A minibinder for a biotin ligase, swap by swap

The target was the biotin--[biotin carboxyl-carrier protein] ligase from Propionibacteriaceae, possibly a single domain of it: MSVSMWREVRWLDHTGSTNSDVAEEARRGGAEGLVVATLEQRAGRGRMDRTWVAPPGTSLAFSMLLEPRPELPQWGWLSLLAGMAVHAAVDGLATELGRVQLKWPNDVLIDGRKVCGILSERVEHQDGARAVIGIGINVSIGEDQLPVPTATSLRIAGLREDPRELLESVLEHFQPLYEHWQGAGEVRGEYQRRCASIGTPLRIVVDAQRVVEGIGNGVDEYGRLRVATASGIETFAVGDVIHARLAR

The starting design was a helical binder of 63 residues: SEEKKEELMENMRQFTRKQGLSFEKLLARLEEALRTGKINTEGMSEMEAFGLEIFVNNMRKAQ

A model of the two together, with the target as the first chain:
């Protein structure tokens, strides 16, 4: 039985971006364990300057303020840990095995469609850097409201739609993963066991001119994806790829 | 190296498990290819042939 790391869970009626709200607190020297959550994010952000916007009330958006002890090269794990926590929380809602998959680097899929977006940001402070991990989960978005046909929601999947319970579940799953990672425990093995990308044919879109095909081999000590290609093992950091698709 | 060879063998087990393929069939073809220098895909599905080529090439590099 461990003490909760979550010092404050602050619910807002609406905001521009929960990552921005938490980043501002981090710049002021705010302590680890602040969570800012909303069901209406008006200027949500995604990876590679993409936007994350959903109709009001239909998507859970929240951000966590962290002070990781491992050195910066290890911080690539943070979004993977968040993905593992979201995967565990959502998988716990499903009754059929195999419906919910974790895909490198930070995708959670239900029935092959993305339900979650995760964004990791670093914030500088005189006492050392902070991490801000933002998570967006589609809860009650209907099929006709989806931004892209490859997205889904808990409602579309027929799963329980309770954003407050969902937030609690994600936070409860995240804490032990985060503590284990920080204590020099083995998270690579656990990630590889949960991750659908490992052992699966993949299509890695690096940029407009480069697509790499191979078989997911594993992740390295920094959370980078290892892919067995025709020309050898290639390694990809989260920031190096546009998409890492499961090939069909 | 022996470590790389072990990793590739485990990766092949993962691949065959996830794709519903016979590990033993793929391993036999891999061993034949390493011995003869030729990749034989006769009687293999497209997925099996894809995996065989990947693992043969990577196993050769791991020596």
């Amino acid at each position: 039985m461990s003490v909760s790391m979550w010092r404050e869970v602050r619910w807002l009626d609406h905001t521009g971006s929960t990552n921005s709200d938490v980043a501002e607190e981090a710049r002021r020297g705010g302590a680890e364990g602040l969570v800012v959550a909303t069901l209406e994010q008006r200027a949500g952000r995604g990876r590679m300057d993409r936007t994350w916007v959903a109709p009001p009330g239909t998507s859970l958006a929240f951000s966590m303020l962290l002070e990781p002890r491992p050195e910066l090269p290890q911080w690539g794990w943070l979004s993977l840990l968040a993905g593992m926590a979201v995967h565990a929380a959502v998988d716990g809602l499903a009754t059929e095995l195999g419906r919910v998959q974790l895909k490198w680097p930070n995708d959670v899929l239900i029935d092959g469609r993305k339900v979650c977006g995760i964004l990791s940001e670093r914030v500088e402070h005189q006492d050392g850097a902070r991490a801000v991990i933002g998570i967006g989960i589609n809860v009650s978005i209907g099929e006709d409201q989806l931004p892209v046909p490859t997205a889904t929601s808990l409602r579309i999947a027929g799963l329980r739609e309770d954003p407050r319970e969902l937030l609690e579940s994600v936070l409860e799953h995240f804490q032990p993963l985060y503590e284990h990672w920080q204590g020099a425990g083995e998270v690579r093995g656990e990630y590889q066991r949960r991750c659908a990308s490992i052992g699966t044919p993949l299509r890695i879109v690096v940029d407009a001119q480069r697509v790499v095909e191979g078989i997911g081999n594993g992740v390295d000590e920094y959370g980078r994806l290892r892919v067995a290609t025709a020309s050898g093992i290639e390694t990809f950091a989260v920031g190096d790829v546009i998409h890492a698709r499961l090939a069909r | 190296s022996e470590e790389k060879k072990e990793e590739l063998m485990e990766n092949m087990r993962q691949f065959t498990r996830k794709q519903g393929l016979s590990f033993e069939k793929l391993l036999a073809r891999l061993e034949e290819a390493l011995r003869t220098g030729k990749i034989n895909t006769e009687g293999m599905s497209e997925m099996e042939a894809f995996g065989l080529e990947i693992f043969v090439n990577n196993m050769r590099k791991a020596q």

The site was a patch of strands and loops, roughly from C195 to I233 of the target. The binder's first helix lay along the target's I198, G199, P201 and N217, its third helix ran past A228 to G232, and the two met over I215.

Every structure here was a model, and computation alone decided whether a swap helped or hurt binding. Each step was compared with the baseline, meaning the best design up to that point.

We begin with K to I at position 5, in the binder's first helix. On this prediction, the swap made binding stronger, and it entered the baseline. Neither side chain had a steady contact with the target, so the interface offered no explanation. Any benefit may have arisen within the binder itself.

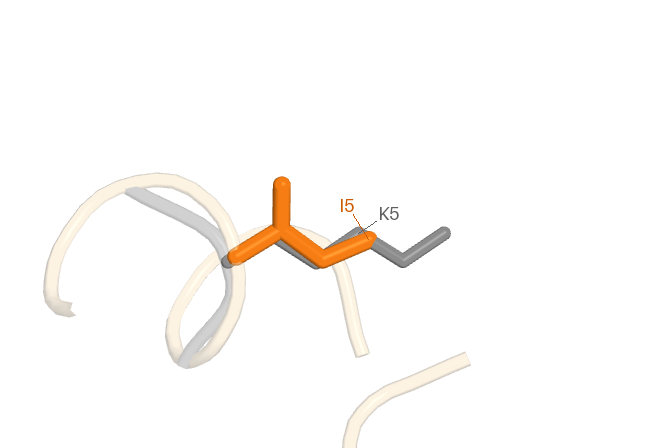
K to I at position 5, with the old side chain gray and the new one orange; target residues are blue in these close-ups, though none lay near enough to draw here. Dashes in these pictures mark polar contacts in a single prediction; the text follows the consensus of the predictions, so the two can differ.

The next step combined L to E at position 8 with F to P at position 55. Once both were introduced, the predicted interaction weakened greatly, and the pair was dropped. The binder's L8 had only grazed the target's I233, while F55, in the third helix, had rested on I215. The variant could not be placed on the target with confidence. Proline disrupts helices and glutamate put a charge where a hydrophobic group had been, so either could have been responsible.

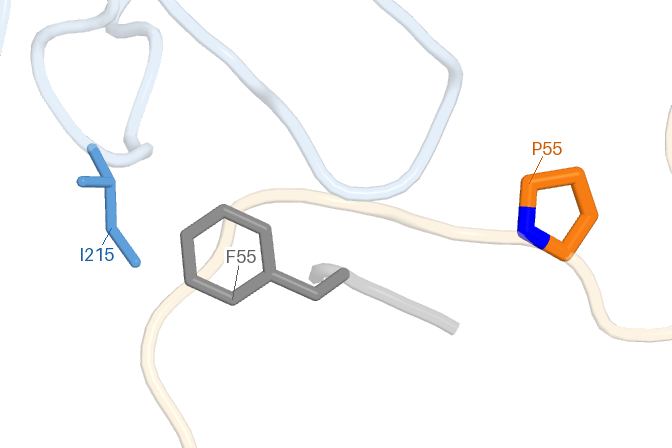
F to P at position 55 beside the target's I215, with the variant laid onto the earlier design's pose.

Then came Q to L at position 14, together with K to R at position 25. Owing to this pair, the modelled complex strengthened, and both were carried forward. Glutamine had only brushed the target's I198, G199 and N217, whereas leucine settled against I198 and G199. The binder's nearby K18 gave up its packing on those same residues and its hydrogen bond to the C195 backbone. Position 25, in the second helix, had no steady target contact either way. Leucine covering a nonpolar spot was the likelier explanation, but the swaps were never separated.

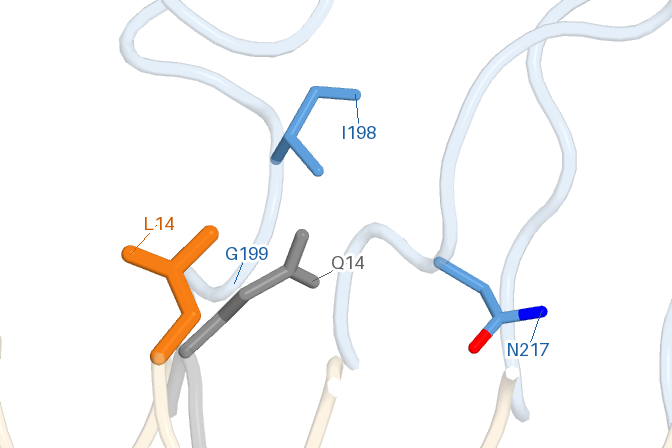
Q to L at position 14, with the target's I198, G199 and N217.

In the third helix, N to Q at position 58 was predicted to make binding much weaker, and the baseline stood. In that baseline, asparagine hydrogen-bonded to the backbone of the target's T229 and I233 and lay against G232. Glutamine kept the T229 bond and packed on A228, G232 and I233, but lost the I233 bond. The binder's K18 also lost its bond to the target's A196. Glutamine carries the same amide one carbon farther out, which suggested that reach mattered here.

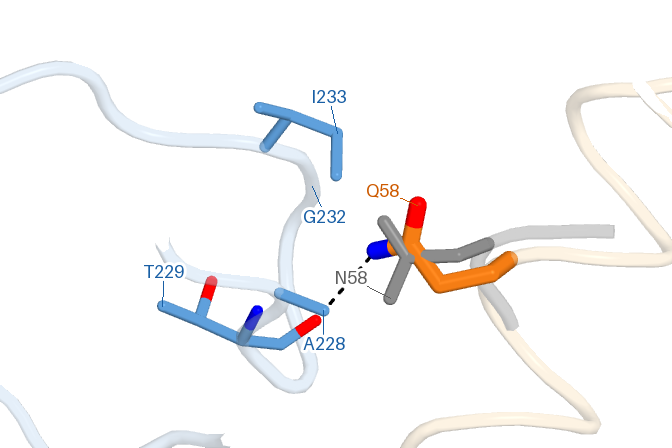
N to Q at position 58, with the target's A228, T229, G232 and I233.

With E to P at position 7, the computed interaction weakened, and the swap was set aside. The glutamate had formed a salt bridge with the target's R226, while proline made only glancing contact with N217. The lost charge pair was a plausible cause, although proline may also have strained the first helix.

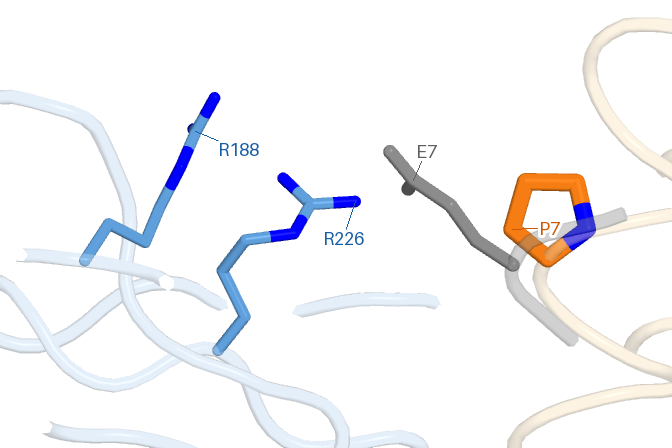
E to P at position 7, with the target's R188 and R226.

Another step paired L to R at position 14 with N to V at position 57. Owing to these swaps, the predicted complex weakened sharply, and neither was kept. Arginine still touched the target's I198 and reached the backbone of Q192 with a hydrogen bond, but no longer covered G199. Valine lay against the target's S231 and could not make asparagine's hydrogen bond to the A230 backbone. Each swap gave something up, and the blame could not be divided.

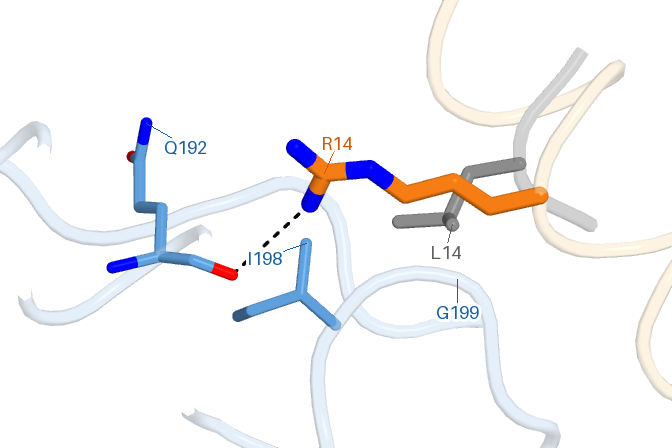
L to R at position 14, with the target's Q192, I198 and G199.

On the next prediction, I to V at position 54 made binding weaker, so isoleucine stayed. From the third helix it had reached the target's I215, A228, T229 and A230. Valine, one carbon smaller, no longer reached A230. The binder's K61 also traded its packing on S231 and G232 for a backbone hydrogen bond to S231. The smaller side chain probably left this space underfilled.

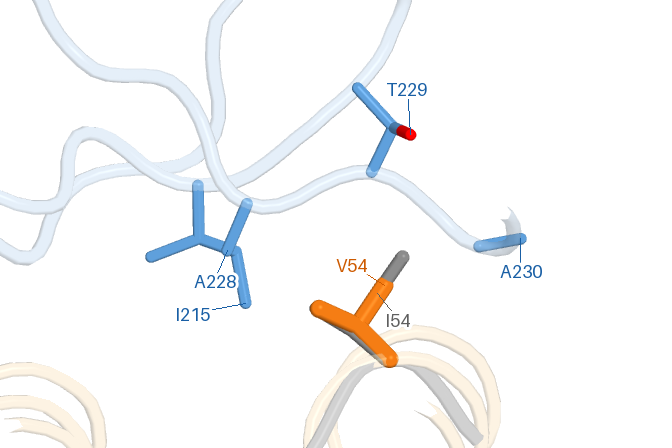
I to V at position 54, with the target's I215, A228, T229 and A230.

Once F to Y at position 50 was introduced, the modelled interaction weakened, and the baseline was unchanged. Phenylalanine had lain across the target's P201, G214 and I215. Tyrosine stayed on I215 and hydrogen-bonded to the G214 backbone, but lost the packing on P201 and G214. The binder's Q19 slipped off P201 too. Apparently the new bond did not repay the lost nonpolar contact.

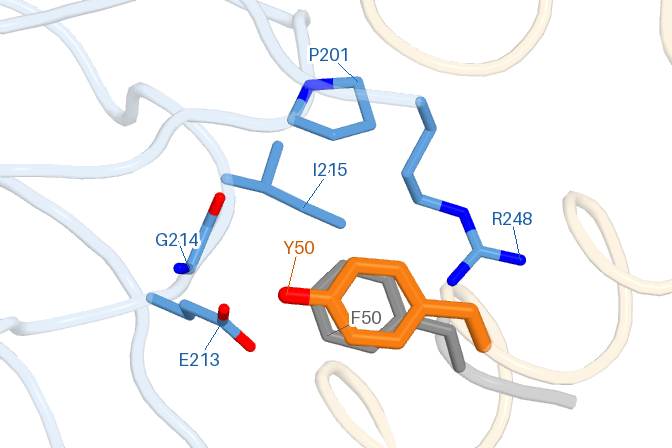
F to Y at position 50, with the target's P201, E213, G214, I215 and R248.

Back at position 58, the swap was N to H. The complex was computed to be far weaker for it, and histidine was discarded. Like glutamine, it kept the hydrogen bond to the target's T229 and packed on A228, G232 and I233, but missed the I233 backbone. The binder's neighbouring N57 lost its bond to A230, and the contacts of K18 and Q19 shifted. The ring may have been too bulky to sit where the small amide had.

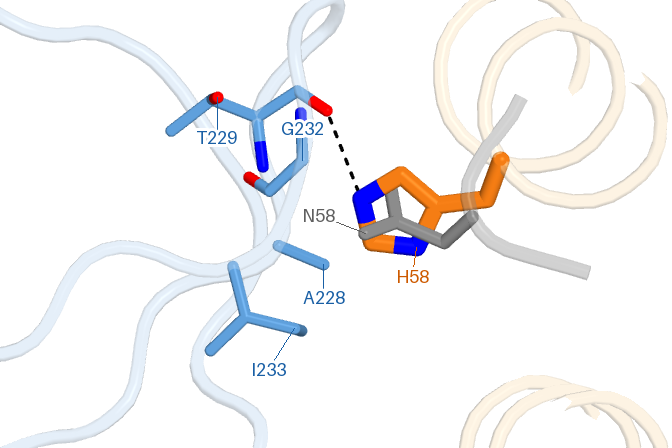
N to H at position 58, with the target's A228, T229, G232 and I233.

N to M at position 58 was predicted to make binding much weaker, and it was not retained. Methionine leaned on the target's A228 and I233 with none of asparagine's hydrogen bonds, and the binder's N57 again let go of A230. Every replacement here was larger than asparagine, lost the I233 bond and cost the binder's K18 its bond to A196. I take this to mean that a short polar side chain let the whole binder seat properly.

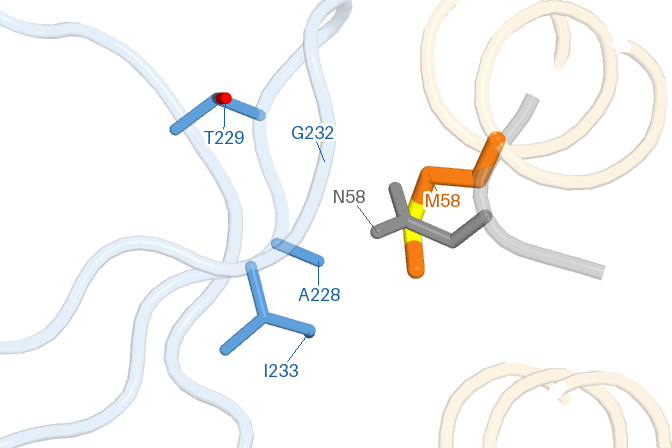
N to M at position 58, with the target's A228, T229, G232 and I233.

In the first helix, F to M at position 15 came with Q to Y at position 19. Once they were introduced, the predicted interaction weakened greatly, and both were abandoned. The binder's F15 had packed against the target's P201 and I215, and Q19 against P201. No reliable bound arrangement emerged for the variant. Losing the flat ring, crowding P201 with tyrosine, or both might have accounted for that.

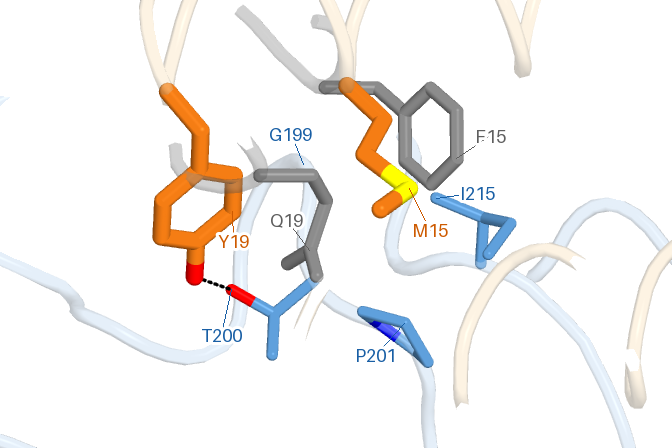
F to M at position 15 and Q to Y at position 19, with the target's G199, T200, P201 and I215.

Owing to the next swap, L to I at position 14, the modelled complex weakened, and leucine remained. Both isomers packed on the target's I198 and G199, so the contacts did not explain the difference. Isoleucine branches closer to the backbone, which may have suited the helix or this surface less well.

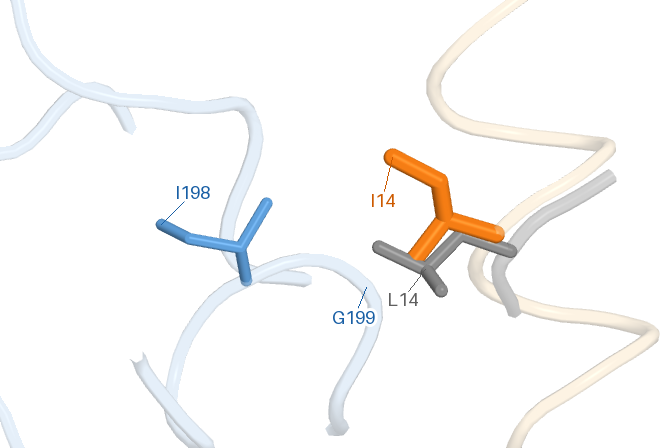
L to I at position 14, with the target's I198 and G199.

For L to F at position 14, the prediction was much weaker binding, and leucine again remained. The ring touched the same target residues, I198 and G199, while the binder's K18 regained its bond to C195 and Q19 lost contact with P201. Perhaps the extra bulk nudged the helix. Together with isoleucine, this suggested that the spot demanded a particular shape as well as hydrophobicity.

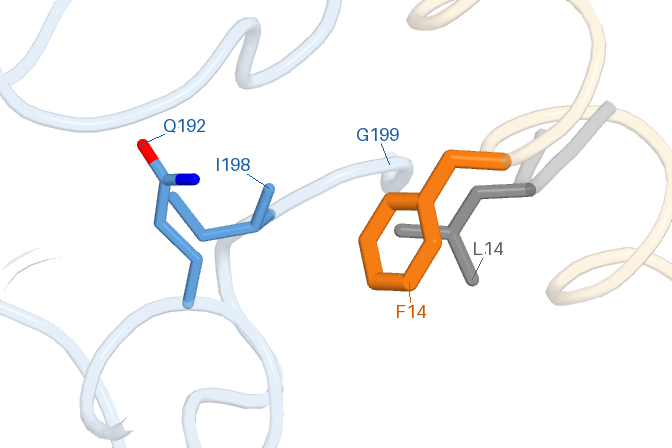
L to F at position 14, with the target's Q192, I198 and G199.

With N to K at position 57 in place, the computed interaction weakened, and the swap was left out. Lysine lay against the target's A230 without making asparagine's hydrogen bond to its backbone. Valine had lost that bond as well, but this swap came alone and so gave better evidence that the bond was useful.

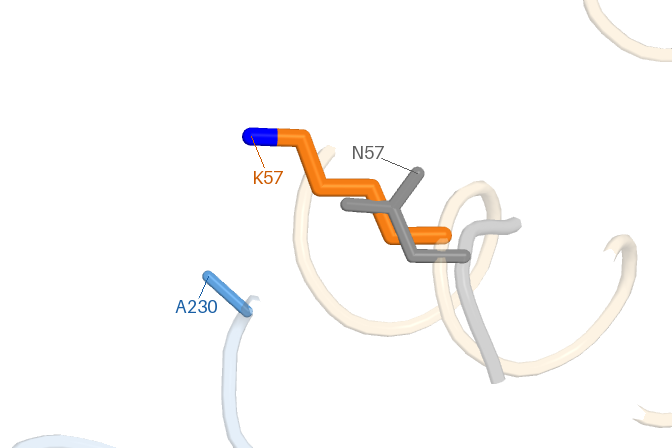
N to K at position 57, with the target's A230.

We turn to N to L at position 11, in the first helix. Owing to this swap, the predicted complex strengthened, and it became the baseline. Asparagine had hydrogen-bonded to the target's N217 and the backbone of G216. Leucine gave up those bonds, kept packing on N217 and added I215. Meanwhile the binder's E7 picked up a hydrogen bond to N217, K18 packed on G199 and F50 on E213. Leucine probably extended the nonpolar cluster around I215, with E7 taking over as a polar partner for N217.

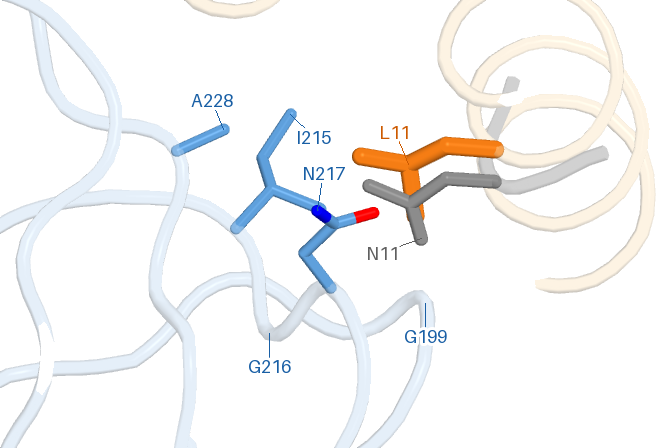
N to L at position 11, with the target's G199, I215, G216, N217 and A228.

That was the best design overall, with a confidently modelled interface and far better predicted binding than the start. It carried I5, L11, L14 and R25: SEEKIEELMELMRLFTRKQGLSFERLLARLEEALRTGKINTEGMSEMEAFGLEIFVNNMRKAQ

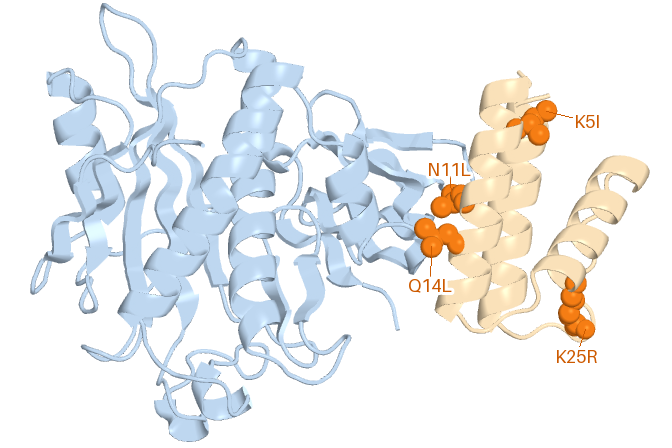
The whole final complex, with the target pale blue, the binder pale orange and the side chains that differ from the start as orange spheres.

So what did this target want? The predictions favored a nonpolar centre over its P201 and I215, supplied by the binder's L11, F15, F50, I54 and F55, although F15 and F55 were changed only in pairs. Fit mattered, with phenylalanine preferred to tyrosine at 50 and isoleucine to valine at 54. At 14, over the target's I198 and G199, leucine was preferred to both isoleucine and phenylalanine.

Around that centre, the predictions favored well-placed polar groups: glutamate at 7 facing the target's R226, and asparagines at 57 and 58 bonding to the backbone around T229 and A230. They argued against proline in the contacting helices, against larger side chains at 58, and against giving up nonpolar packing in the centre for a hydrogen bond.